Scientist: The target is an EthD domain-containing protein from Pleosporales, possibly just one domain of it: MTTTPAKPGVIVTVLYKRTPNLHFNLSYYLSHHFPLAKKLWEPHGMTDGYMVVPKPDSEFAYTVTMHWKDIQAWEEATGDQEEMAELTGDVKNFTNEMPVFVVGNVVS

The starting design is a 65-residue minibinder: MMTRKEEVKKKFEEGLERLKKKLEENYSNVGTKLFIGYMLLAFLKEAKDDKKIDELLEQFEKLVQ

Modelled complex:
């Protein structure tokens, strides 16, 4: 049995539905958007992030899972108006669709 | 005279400011609403027709109820 990193208090999952009109530039996301998100959010308490390409039969084409220290870290990050404007202002460079958000406390 | 987009953007800005005040008052779940709201505003800035603008406004109004 290997040890694991400290358990996050909150996990945030961002899911992009597989629709005929979805445009998603994965290369741009990985080279620009994800680094931007890490730069802005790690100081607030984002501890890990995973970009996932689900199997072709999934209703989601792309998902991003983010580990946060706790809910206060998530609220501090999302409450920073200038950082949020910068991060969301970059979204047009990789996608044309709103994602679905799931935010939850880790209970186990 | 404001365009439809400018009128809707003003509603977004006012709603986001109200959400930010709720966050400062430590209301639960407001951080997620702020993120969704800023995402909707970003898509509003790129919208090119009134149908899309009205769809985004409907989503925003449900968000900030």
């Amino acid at each position: 049995m290997t040890t694991t990193p400290a358990k996050p208090g909150v996990i945030v999952t961002v899911l992009y539905k597989r629709t005929p009109n979805l445009h998603f530039n994965l290369s741009y996301y990985l080279s620009h958007h994800f680094p931007l998100a890490k730069k802005l959010w790690e100081p607030h308490g984002m501890t890990d992030g995973y970009m996932v390409v689900p199997k072709p039969d999934s209703e989601f084409a792309y998902t991003v899972t983010m580990h946060w220290k706790d809910i206060q870290a998530w609220e501090e990050a999302t409450g920073d108006q200038e950082e949020m404007a910068e991060l969301t202002g970059d979204v047009k460079n990789f996608t044309n669709e709103m994602p679905v958000f799931v935010v939850g406390n880790v209970v186990s | 005279m404001m365009t439809r987009k400018e009128e809707v953007k003003k509603k977004f800005e006012e709603g986001l400011e109200r959400l930010k005040k709720k966050l400062e008052e430590n209301y639960s779940n407001v951080g997620t609403k702020l993120f969704i709201g800023y995402m909707l505003l970003a898509f509003l800035k790129e919208a090119k027709d009134d149908k899309k603008i009205d769809e985004l406004l409907e989503q925003f109004e449900k968000l900030v109820q």

Where is the site?

Colleague: It spans the target's helical residues Trp41, Trp74, Glu75, Thr78, Gly79, Gln81, Met84, Ala85, Leu87, Thr88, Val91 and Lys92, a loop from Thr95 to Pro99, and Phe101 on a strand. The starting design cannot be placed on the target with confidence. All structures and outcomes here are computed, and none has been checked by experiment.

Scientist: What does Phe43→Asp do, in the binder's second helix?

Colleague: The mutant ranks lower, so the start remains the incumbent. A large hydrophobic ring gives way to a short, charged side chain, but neither version docks reliably, so contacts cannot explain the drop.

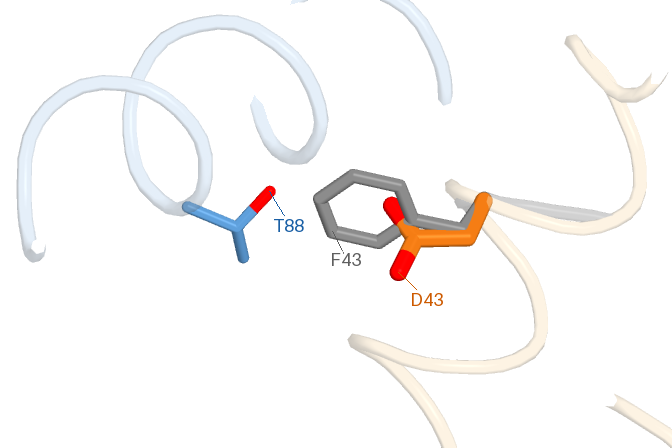
Binder Phe43→Asp near target Thr88, with the old binder laid onto the new pose, the old side chain gray, the new one orange and target residues blue. In every panel, a dashed line is a polar contact in that particular model; some don't hold up in repeat predictions, and the text doesn't count them.

Scientist: And Glu46→Ala, further along that helix?

Colleague: It scores about level and is not kept. Removing the charge leaves the binder's placement as uncertain as before.

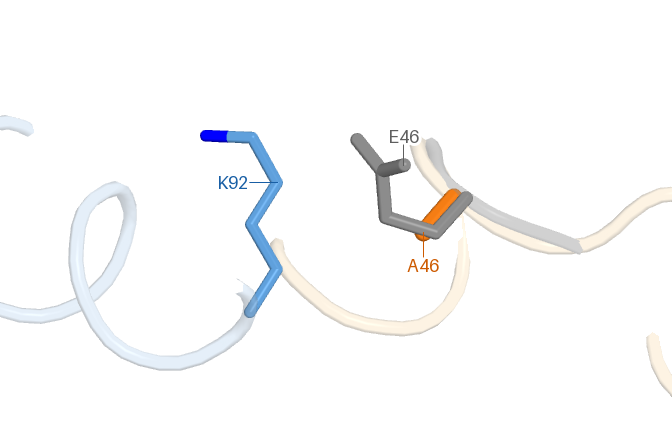
Binder Glu46→Ala, with target Lys92.

Scientist: What about Phe35→Lys, earlier in the same helix?

Colleague: That scores below the incumbent. Neither design has a dependable pose, though a flexible, charged chain is generally a poor substitute for a ring that can be buried.

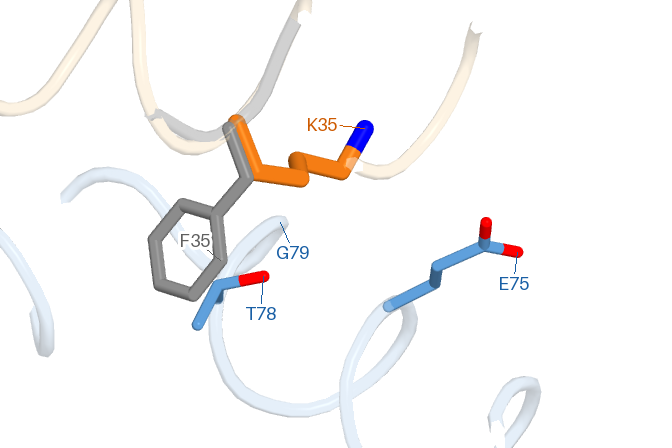
Binder Phe35→Lys near target Glu75, Thr78 and Gly79, with the old binder laid onto the new pose.

Scientist: Suppose it is Phe35→Ser instead.

Colleague: This also ranks lower, with the pose still unresolved. Serine is small and polar, so it shares with lysine the loss of a compact hydrophobic surface.

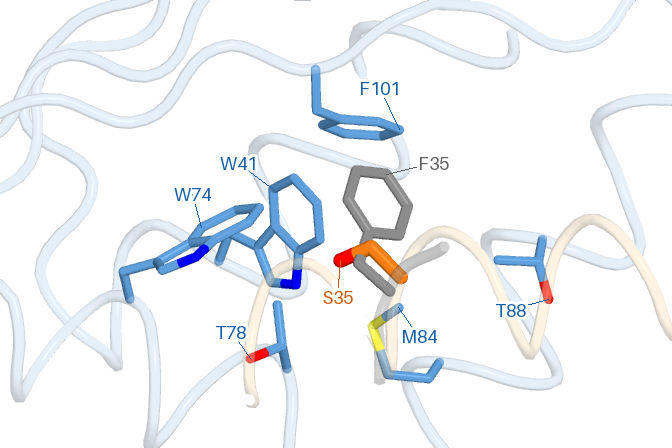
Binder Phe35→Ser, with target Trp41, Trp74, Met84 and Phe101 among the residues shown.

Scientist: And Phe35→Ile?

Colleague: The ranking hardly moves, and phenylalanine stays. Isoleucine holds level where lysine and serine fall, which suggests that this position prefers hydrophobic bulk. That is tentative, since none of these designs docks convincingly.

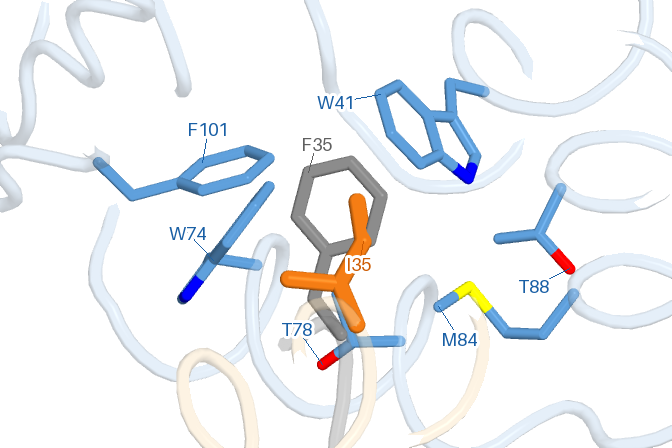
Binder Phe35→Ile, with target Trp41, Trp74, Met84 and Phe101 among the residues shown.

Scientist: What happens next door, with Leu34→Ala?

Colleague: The modelled interface improves, and this mutant becomes the incumbent. With leucine there is no trustworthy pose; now there is one, with the alanine just grazing target Thr78. So light a contact hardly explains the gain. A shorter side chain may help this design settle, and alanine also suits a helix.

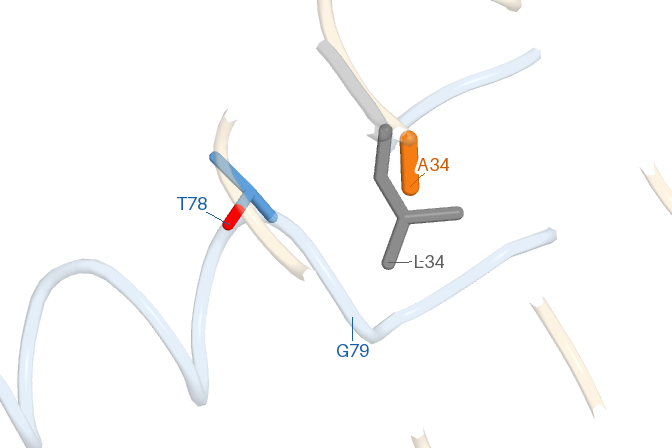
Binder Leu34→Ala, with target Thr78 and Gly79.

Scientist: How does Tyr27→Trp fare, in the loop before that helix?

Colleague: It ranks below the incumbent. The tyrosine only brushes target Glu75, yet with tryptophan the pose becomes uncertain again. The larger ring may disturb the loop, but the contacts don't establish that.

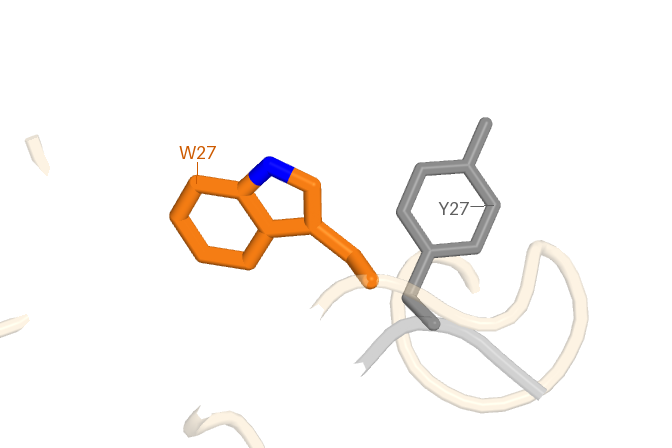
Binder Tyr27→Trp, with no target residue close enough to be drawn.

Scientist: What about Phe43→His?

Colleague: The modelled interface deteriorates sharply. In the incumbent, Phe43 rests against target Val91, Asn96, Glu97 and Met98, whereas the histidine mutant has no reliable placement. Histidine is aromatic but smaller and more polar, so I infer that this spot needs a ring that is hydrophobic too.

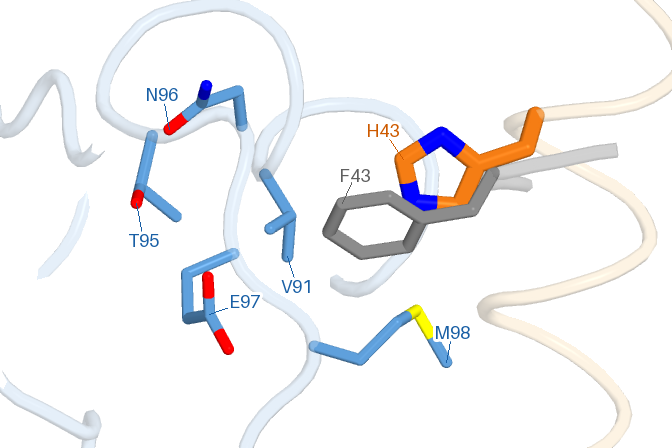
Binder Phe43→His, with target Val91 and Thr95 through Met98.

Scientist: And Asn26→Gly, in the loop beside Tyr27?

Colleague: It ranks far higher and takes over as the incumbent, carrying Ala34 with it. Neither asparagine nor glycine keeps up any contact with the target, so the cause is probably indirect. Glycine can adopt backbone angles that are difficult for other residues, which may let the loop turn comfortably and position the second helix.

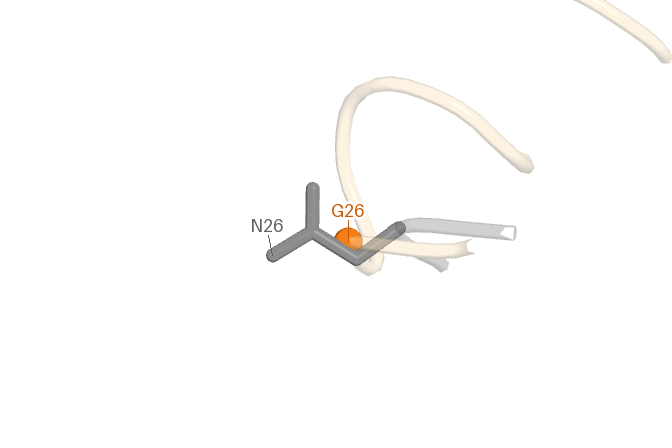
Binder Asn26→Gly, with no target residue near enough to show.

Scientist: What comes of Leu40→Asn, in the second helix?

Colleague: The mutant scores lower. Both side chains lie against target Met98, and the backbone of binder Asn29 even gains a hydrogen bond to target Glu75. A polar amide is probably a poorer partner for methionine than leucine is, and asparagine is also less comfortable in a helix.

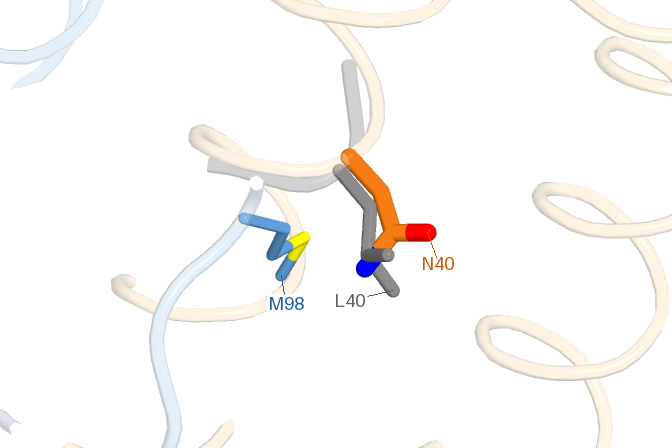
Binder Leu40→Asn, with target Met98.

Scientist: What if position 34 changes again, as Ala34→Glu?

Colleague: It ranks lower, so alanine stays. The light touch on target Thr78 disappears, and glutamate finds no lasting partner. Binder Lys52 gains a salt bridge to target Glu97 and a hydrogen bond to the backbone of Asn96. But the binder's Gly31 loses its backbone hydrogen bond to Thr78, while its Lys20 and Thr32 come away from target Gln81 and Val103, respectively. The charge seems to shift the binder, with losses that outweigh the gains.

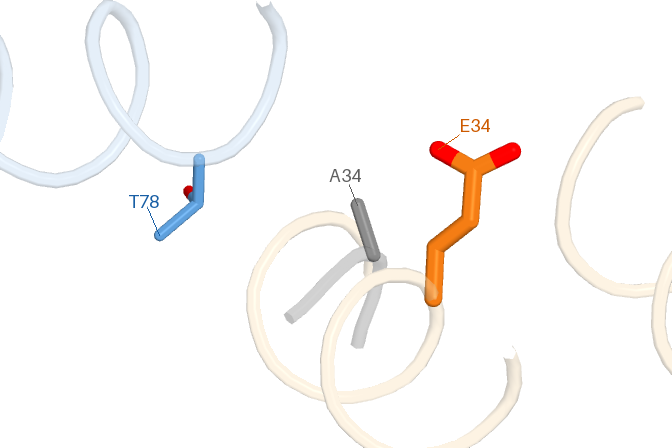
Binder Ala34→Glu, with target Thr78.

Scientist: How about Lys20→Arg, in the first helix?

Colleague: It scores much the same and is not carried forward. Both long, positive side chains lean on target Gln81, so arginine appears to add nothing.

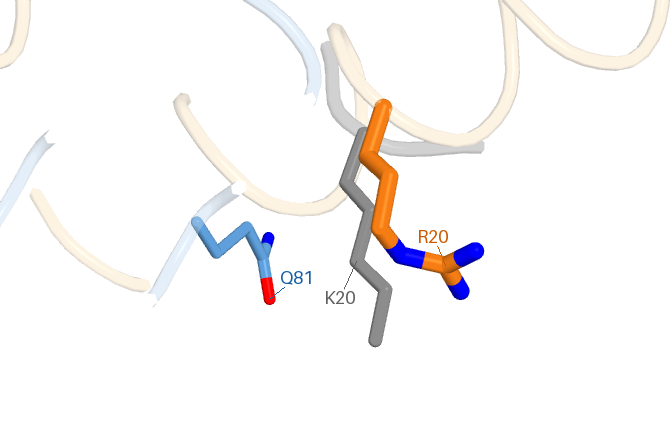
Binder Lys20→Arg, with target Gln81.

Scientist: Phe43→Tyr adds just a hydroxyl. What does that do?

Colleague: The mutant scores far below the incumbent. Phenylalanine nestles against target Val91 and the stretch from Asn96 to Met98, but with tyrosine the binder can no longer be placed confidently. The spot may tolerate neither the extra length nor the polar tip.

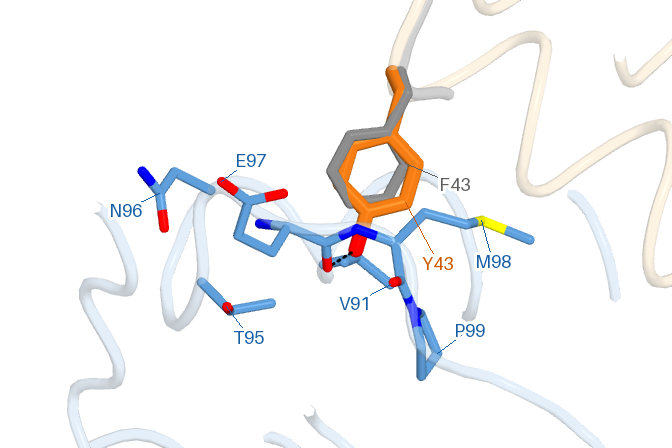
Binder Phe43→Tyr, with target Val91 and Thr95 through Pro99.

Scientist: And Tyr38→Arg, in the second helix?

Colleague: This ranks higher and joins Gly26 and Ala34 in the incumbent. Like tyrosine, arginine hydrogen-bonds to target Gln81 and lies along Met84, Ala85 and Thr88, though it no longer packs against Gln81 itself. Elsewhere, binder Thr32 gains side-chain and backbone hydrogen bonds to target Glu75, and binder Leu23 meets target Gly79. Contacts are lost between binder Thr32 and target Val103, binder Met39 and target Val91, and binder Ala42 and target Thr88. Arginine's flexible stem and polar tip may preserve tyrosine's role while letting the helix seat better near Glu75.

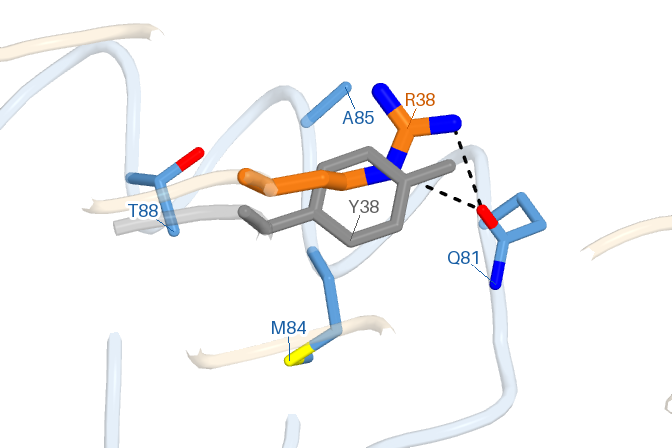
Binder Tyr38→Arg, with target Gln81, Met84, Ala85 and Thr88.

Scientist: What does Ala34→Leu, restoring the original residue, do in this background?

Colleague: The ranking is essentially unchanged, and alanine is retained. Alanine now skims target Gln81, while leucine skims both Gln81 and Thr78, and binder Met39 regains its contact with target Val91. So alanine's earlier advantage depends on context: with Gly26 and Arg38 present, there is evidently room for leucine.

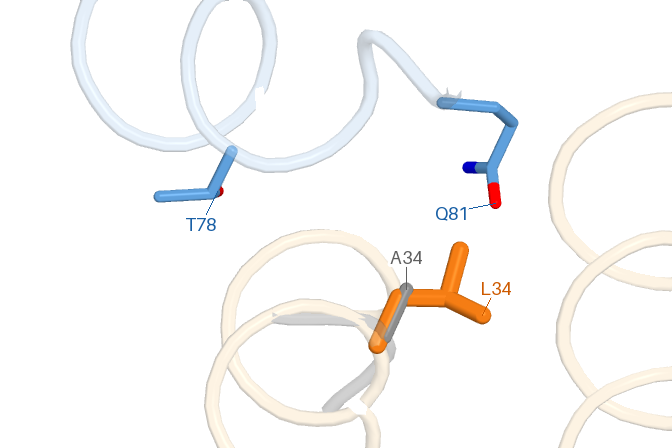
Binder Ala34→Leu, with target Thr78 and Gln81.

Scientist: And Lys20→Arg, now that Arg38 is present?

Colleague: Again it scores alongside the incumbent, which keeps its lysine. Arginine turns a glancing contact with target Gln81 into a fuller one, but that brings no predicted benefit.

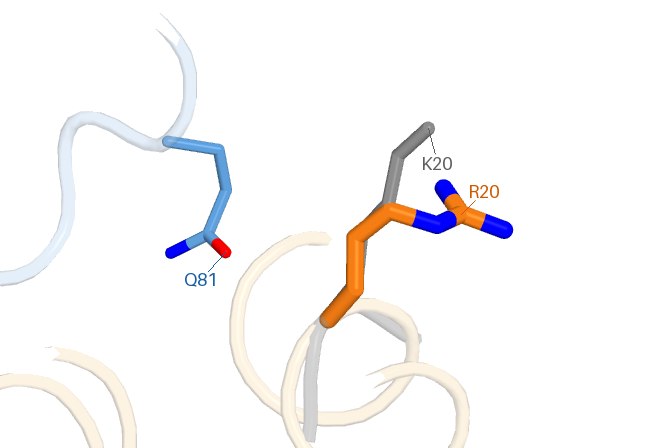
Binder Lys20→Arg in the Arg38 background, with target Gln81.

Scientist: What about Phe43→Tyr in this background?

Colleague: It ranks far lower, though this time it has a pose to inspect. Phenylalanine contacts target Val91 and Thr95 through Met98. Tyrosine loses Thr95, keeps the rest and hydrogen-bonds to the backbone of Glu97 and Met98. Binder Ala42 regains target Thr88, but the salt bridge from binder Lys52 to target Glu97 breaks. Accommodating the hydroxyl plausibly costs more in fit than its hydrogen bonds repay.

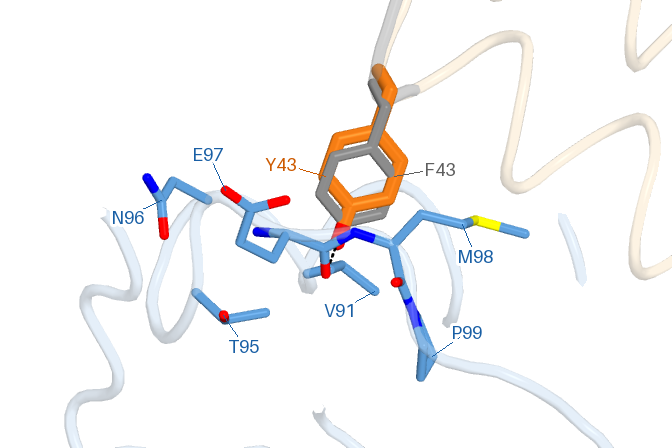
Binder Phe43→Tyr in the Arg38 background, with target Val91 and Thr95 through Pro99.

Scientist: And Phe43→Gln?

Colleague: The modelled interface deteriorates greatly. Glutamine still touches target Glu97 and Met98 and hydrogen-bonds to the Glu97 backbone, but it gives up Val91, Thr95 and Asn96. Binder Met39 picks up Val91, and the backbone hydrogen bond from binder Thr32 to target Glu75 is traded for one from binder Asn29. A slender amide apparently cannot replace the ring's broad nonpolar face.

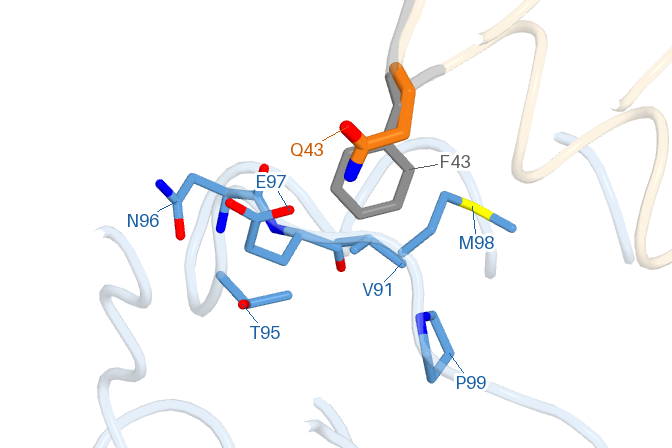
Binder Phe43→Gln, with target Val91 and Thr95 through Pro99.

Scientist: What of Phe43→Glu?

Colleague: It scores far below the incumbent. In place of phenylalanine's contacts with target Val91 and the neighbouring loop, there is no credible docking at all. A carboxylate is costly to bury and could be repelled by target Glu97. More broadly, every replacement at this position adds polarity, and every one ranks lower.

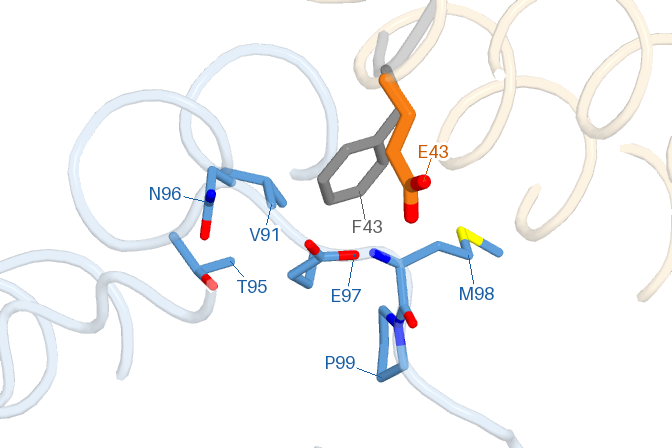
Binder Phe43→Glu laid onto the earlier design's pose, with target Val91 and Thr95 through Pro99.

Scientist: Which design is best overall, then?

Colleague: The one combining Asn26→Gly, Leu34→Ala and Tyr38→Arg, which ranks far above the start and has a confident predicted interface: MMTRKEEVKKKFEEGLERLKKKLEEGYSNVGTKAFIGRMLLAFLKEAKDDKKIDELLEQFEKLVQ

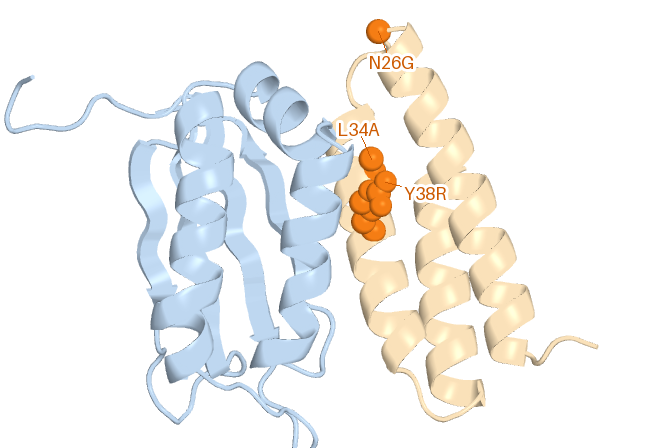
The whole final complex, with the target pale blue, the binder pale orange and the side chains that differ from the start as orange spheres.

Scientist: So what does this target want from a binder?

Colleague: The predictions favor a helix with a hydrophobic face and polar anchors around it. Binder Phe35 sits among target Trp41, Trp74, Thr78, Met84, Thr88 and Phe101, and seems to need nonpolar bulk. Binder Ile36, Met39 and Leu40 extend that face across target Met98, Pro99 and Phe101. Phe43 covers target Val91 and the adjoining loop, and nothing tried matches it, although other fully nonpolar side chains are untested there.

At the start of that helix, the backbone of binder Val30, Gly31 and Thr32 hydrogen-bonds to target Glu75, with the latter two also reaching Thr78, and the Thr32 side chain bonds to Trp74 and Glu75. Binder Leu23 rests on target Gly79 and Gln81. Position 38 favors arginine, which lies along the target helix and hydrogen-bonds to Gln81. At the far end, binder Glu46 lies against target Lys92, and binder Lys52 forms a salt bridge with target Glu97. Behind the interface, glycine is favored at loop position 26, while position 34 accepts alanine or leucine in the finished context, and position 20 lysine or arginine.

The predictions argue against polar or charged replacements at binder positions 35, 40 and 43, glutamate at 34 and tryptophan at 27. Above all, they favor keeping the hydrophobic face intact, even where a polar replacement would add hydrogen bonds.